# Nanobody variants against bacterial ribosomal protein bL21

The target was the bacterial large ribosomal subunit protein bL21.

Target sequence: MFAVIKTGGKQYSVTAGDTITVMALEGAAGDKITFDEVLFVGAEGSAKIGAPLVAGASVTGEIAEQARSPKTLSFKKRRRQNSKRKRGHRQDLTIVRITGIEAGA

Starting nanobody (VHH), numbered sequentially rather than by an antibody scheme: EVQLVESGGGLVQPGGSLTLSCAASGSTDINYIDAWYRQAPGKKRELVAGIDYYGYTDYMDSVKGRFTISRDNAKNSVYLQMNSLRAEDTAVYYCTAMYDNRYTGEVDTYWGQGTLVTVSS

All structures and binding effects described here were predicted by computation, and none was measured.

## 1. D58V

Replacing the binder's D58, in CDR2, with valine was disfavored by the calculation, so the starting design remained the running best. The aspartate had formed a hydrogen bond to the backbone of target I49. A valine side chain cannot make that bond, which may explain the setback, although the variant gave no reliable pose in which to check.

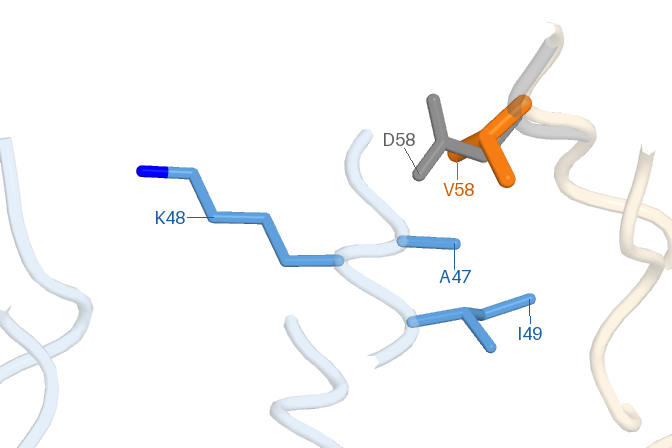
D58V laid onto the earlier design's pose near target A47, K48 and I49, with the old side chain gray, the new one orange and target residues blue. Dashes in these pictures mark polar contacts in a single prediction; the text goes by what most predictions agree on, which may be fewer bonds.

## 2. I33V

The predicted effect of I33V, in CDR1, was strongly positive, and this variant became the running best. Isoleucine had rested against target F40 and I49, and valine kept both partners, so the contacts alone did not explain the gain. Valine is also hydrophobic and beta-branched but has one carbon fewer, and it may have fitted this patch with less crowding.

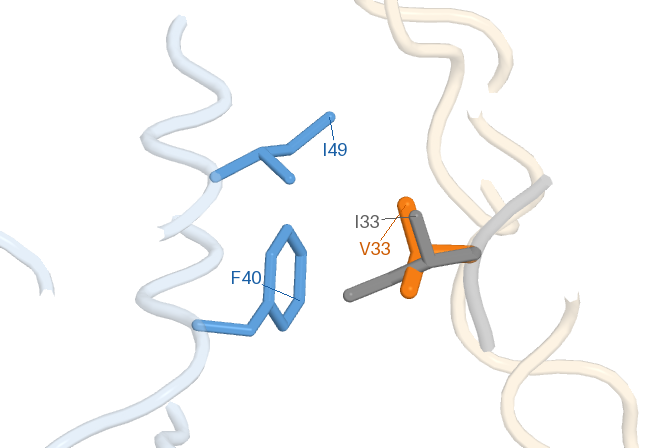
I33V beside target F40 and I49.

## 3. M98F

With M98F in CDR3, the design came out far behind in the prediction, and methionine stayed. M98 had lain against target V4 and L39, whereas the phenylalanine variant could not be placed with confidence. A flexible methionine can bend to follow an aliphatic surface, and a rigid ring was perhaps the wrong shape despite being hydrophobic.

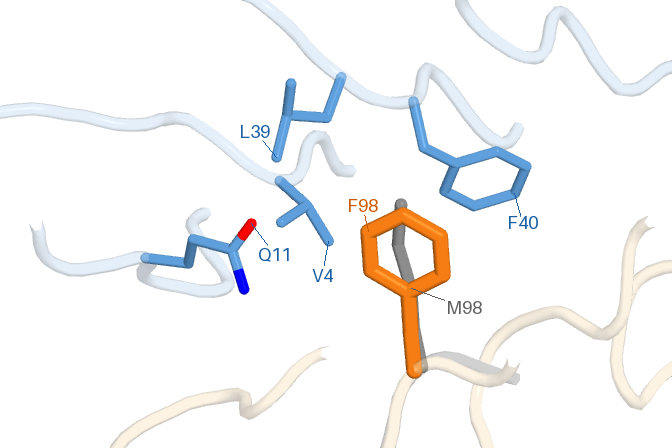
M98F with target V4, Q11, L39 and F40.

## 4. T109E

The calculation strongly disfavored T109E, farther along CDR3, and it was dropped. Threonine had made a hydrogen bond to target Q11, and no trustworthy pose emerged with glutamate. Glutamate can accept a hydrogen bond from glutamine, but its extra length and charge may have been poorly suited to this spot.

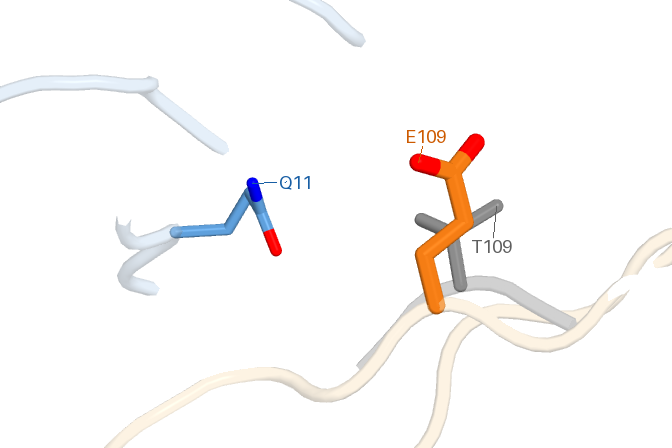
T109E next to target Q11.

## 5. T109A

Alanine at the same position, T109A, also fell far behind the running best in the prediction. It removed the hydroxyl available to target Q11, and the pose was again uncertain. Since a small, neutral side chain fared badly too, bulk and charge could not explain both results. Loss of a well-placed bond to Q11 was the simpler inference.

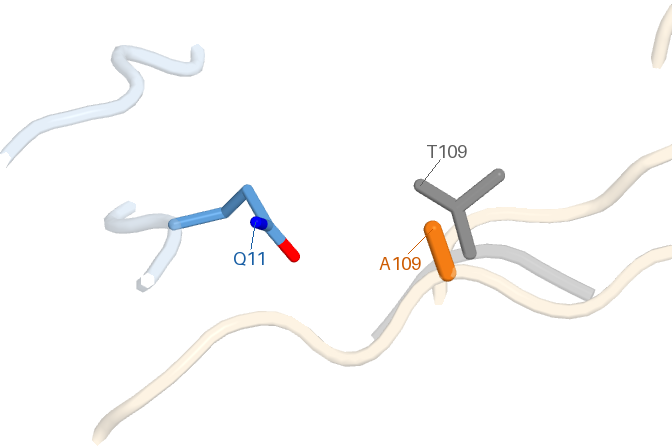
T109A next to target Q11.

## 6. G50A

Replacing the binder's G50, in CDR2, with alanine had a strongly negative predicted effect, so glycine was retained. G50 had only grazed target I49, and the alanine variant yielded no dependable complex. The added methyl group may have crowded I49 or disturbed the binder's own structure. A residue with little contact can still matter for the space it leaves.

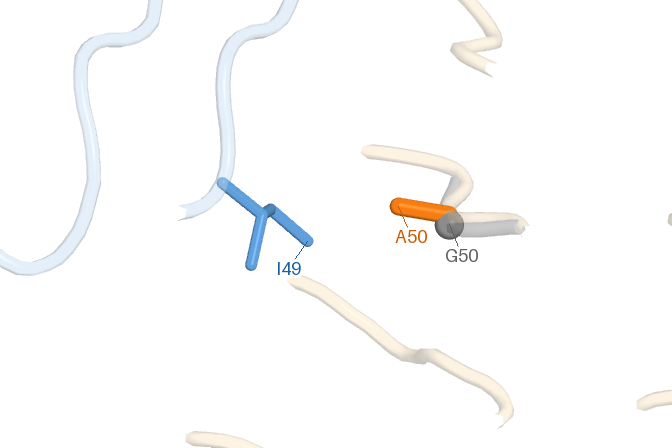
Binder G50A near target I49.

## 7. G105K

G105K, in CDR3, came out ahead in the prediction and joined I33V in the running best. Glycine had made only marginal contact with target Y12. Lysine formed a salt bridge with target D18, while its backbone hydrogen-bonded to target S13, including a bond between the two main chains.

The surroundings shifted as well. Binder Y32 gained packing against target V4 and F40, and binder D100 gained a hydrogen bond to S13. Meanwhile, binder E106 lost its packing on target K10, and binder V107 lost a hydrogen bond to target Q11. Besides supplying a charge, lysine may have steadied the loop against the target strand, since its backbone is less flexible than that of glycine.

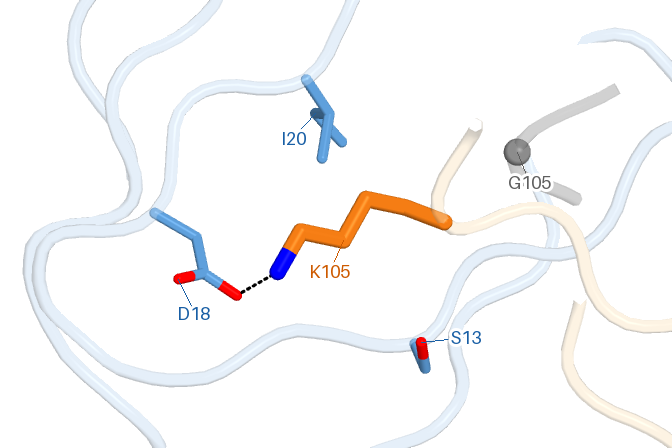
G105K with target S13, D18 and I20.

## 8. Y32I

The CDR1 replacement Y32I was favored by the calculation and carried forward. Tyrosine had packed against target F2, V4, S13 and F40, while isoleucine merely brushed F2 and V4. The reduced contact offered no direct explanation for the improvement. Possibly the large ring had been accommodated at some cost, which a smaller hydrophobic side chain avoided.

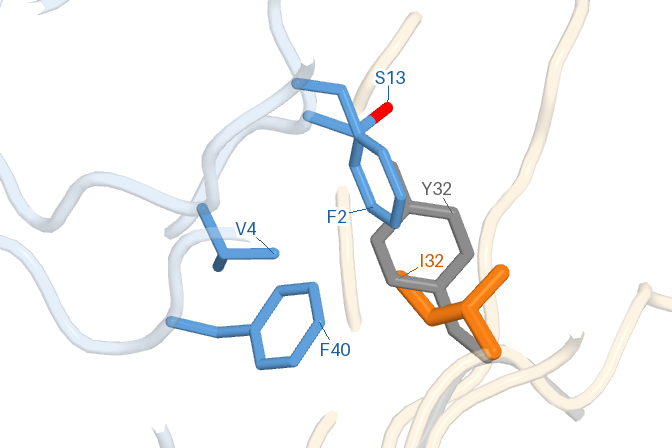
Y32I among target F2, V4, S13 and F40.

## 9. Y54K

The predicted effect of Y54K, in CDR2, was about neutral, and the running best kept its tyrosine. Y54 had touched target F2 only lightly. Lysine found no lasting partner, while the neighboring binder residue Y53 came to rest on F2. Either that contact compensated or position 54 contributed little at this stage.

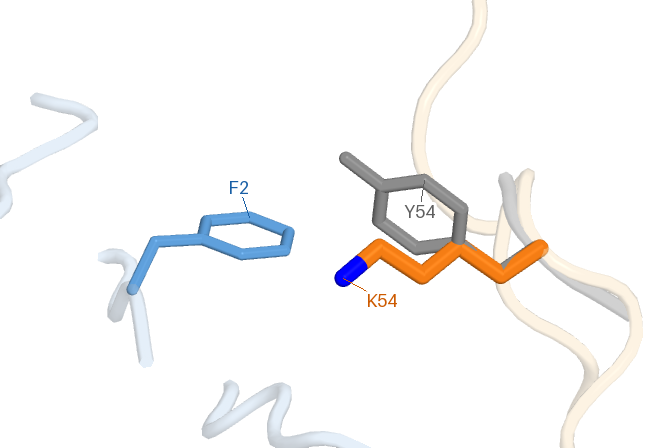
Y54K near target F2.

## 10. D100T

D100T, in CDR3, had a positive predicted effect and entered the running best. Both aspartate and threonine hydrogen-bonded to target S13. Elsewhere, binder I32 and Y54 settled against target F2, while binder L47 lost contact with target A51 and binder K105 lost its salt bridge to target D18.

A neutral hydroxyl generally costs less to remove from water than a carboxylate, so threonine may have provided the bond more cheaply. The closer packing around F2 could also have helped. The improvement further suggested that the K105 salt bridge was dispensable.

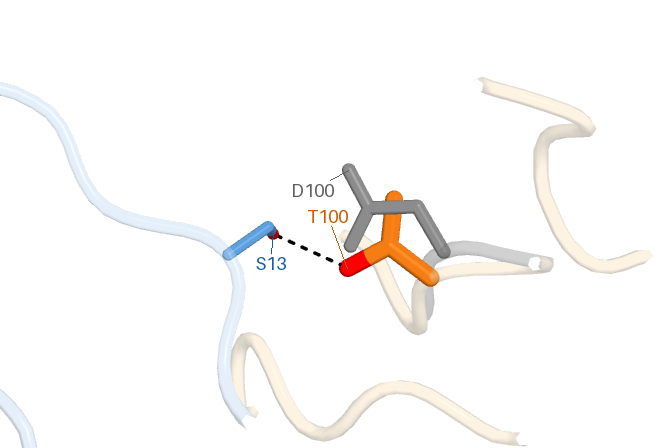
D100T beside target S13.

## 11. T109N

T109N came out roughly level with the running best in the prediction and was not adopted. Asparagine preserved the hydrogen bond to target Q11, although binder Y37 lost its bond to the backbone of target G50. Together with the glutamate and alanine results, obtained on an earlier background, this pointed to a need for a short, neutral, polar side chain at position 109.

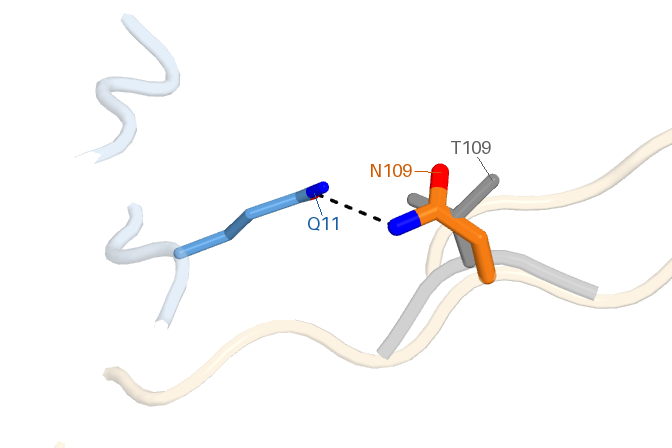
T109N next to target Q11.

## 12. T100S

The calculation was essentially indifferent to T100S, so threonine stayed. Serine also hydrogen-bonded to target S13. The hydroxyl shared by the two residues therefore seemed to be the useful feature, with little contribution from the methyl group of threonine.

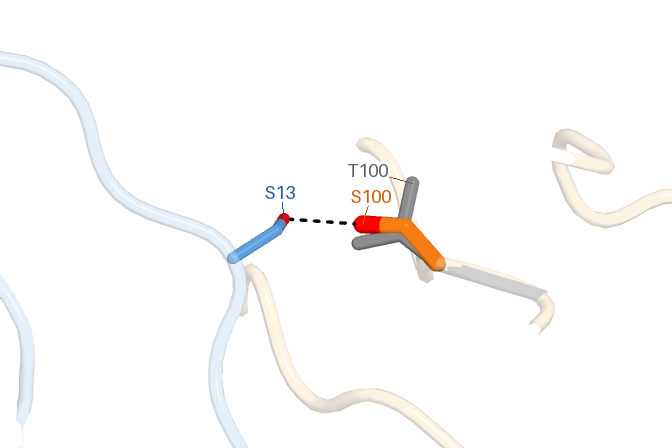
T100S beside target S13.

## 13. M98Y

M98Y was disfavored by the calculation and set aside. In the running best, methionine lay against target V4, and tyrosine exchanged that contact for one with target L39. Both aromatic replacements at position 98 had now lost ground, phenylalanine by a wider margin against its own running best. This was consistent with a site that suited a slender, flexible chain.

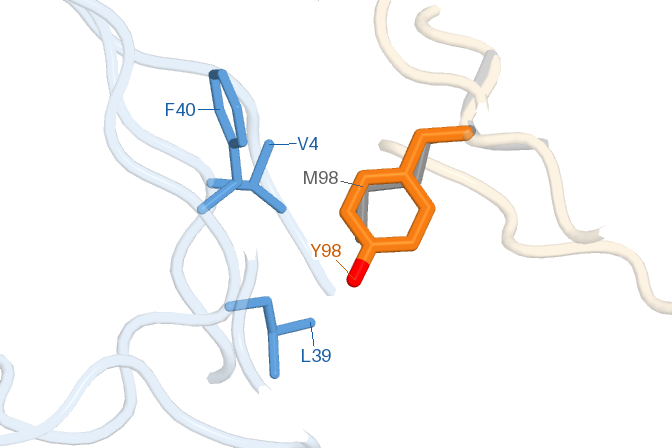
M98Y with target V4, L39 and F40.

## 14. D58L

The D58L variant came out behind in the prediction, leaving the running best unchanged. Aspartate had packed against target A47 and bonded to the backbone of target I49. Leucine spread across A47, K48 and I49 but could not supply the hydrogen bond. Binder V33 gained contact with target F2, while binder Y37 lost its bond to the backbone of target G50.

As with valine earlier, a hydrophobic side chain apparently could not stand in for a polar one. An exposed backbone group is costly to cover without giving it a hydrogen-bond partner.

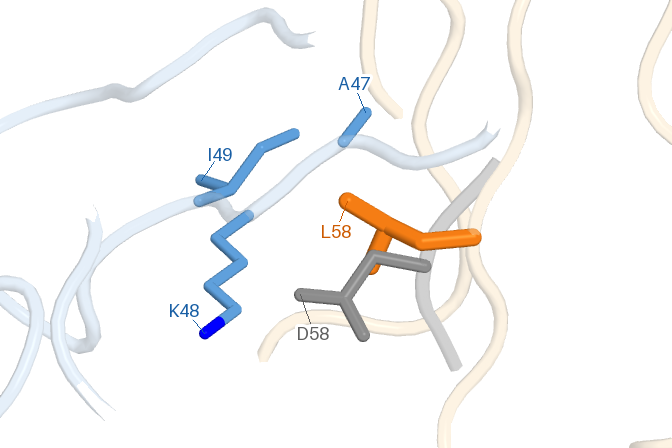
D58L alongside target A47, K48 and I49.

## 15. D52N

For D52N, in CDR2, the predicted effect was strongly negative, and aspartate was kept. Asparagine retained the packing against target F40 and A47 and even added a hydrogen bond to the backbone of target S46. These contacts did not account for the loss. The carboxylate may have mattered through its charge or by organizing the binder's own loop.

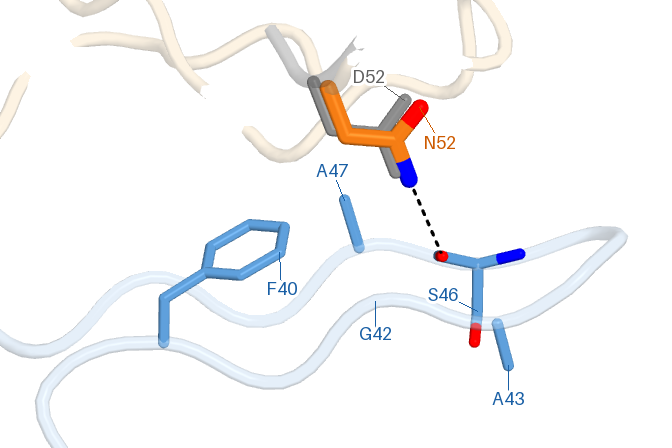
D52N with target F40, G42, A43, S46 and A47.

## 16. D52L

The calculation also strongly disfavored D52L. Leucine kept the contacts with target F40 and A47 and reached target F2 and G42, but binder I32 and Y54 both lost their packing on F2. Leucine may have displaced those neighbors, though that would not explain the asparagine result. What both replacements shared was removal of the carboxylate, which made it the likelier common cause.

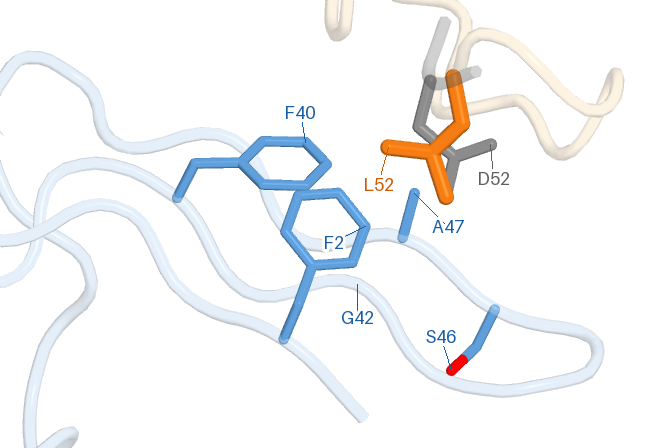
D52L with target F2, F40, G42, S46 and A47.

## The overall best and what bL21 wants from a binder

The overall best was the design from variant 10, carrying Y32I, I33V, D100T and G105K. It came out far ahead of the start in the prediction, with a confidently modelled interface.

Final sequence: EVQLVESGGGLVQPGGSLTLSCAASGSTDINIVDAWYRQAPGKKRELVAGIDYYGYTDYMDSVKGRFTISRDNAKNSVYLQMNSLRAEDTAVYYCTAMYTNRYTKEVDTYWGQGTLVTVSS

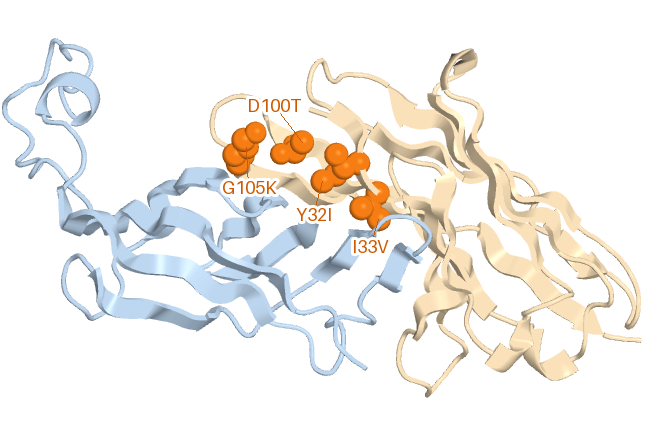
The whole final complex, with the target pale blue, the binder pale orange and the side chains changed by Y32I, I33V, D100T and G105K as orange spheres.

The predictions favored modestly sized hydrophobic side chains against the target's nonpolar surface: binder I32 on F2, V33 on F40 and I49, and a flexible M98 on V4. Binder Y54 also covered F2, although lysine had been tolerated there on an earlier background.

Along the target strand from Q11 to S13, they favored backbone pairing by binder K105 and V107, supported by short, neutral hydrogen-bonding side chains. Threonine or serine suited position 100, opposite S13, and threonine or asparagine suited position 109, opposite Q11. Lysine was preferred to glycine at 105, where it finally lay against target I20.

Around target A47 to G50, the calculation favored keeping aspartate at binder positions 52 and 58 and glycine at binder position 50. Binder Y37, L47 and Y56 also made contacts in or near this region, but like E106 and V107 they were never varied, so their preferences remained untested.

On these predictions, the replacements to avoid were aromatic rings at 98, alanine or glutamate at 109, even a methyl group at 50, hydrophobic residues at 58 and loss of the carboxylate at 52. Extra contacts alone were a poor guide, and the favored designs combined compact packing with preserved hydrogen bonds to the target's strands.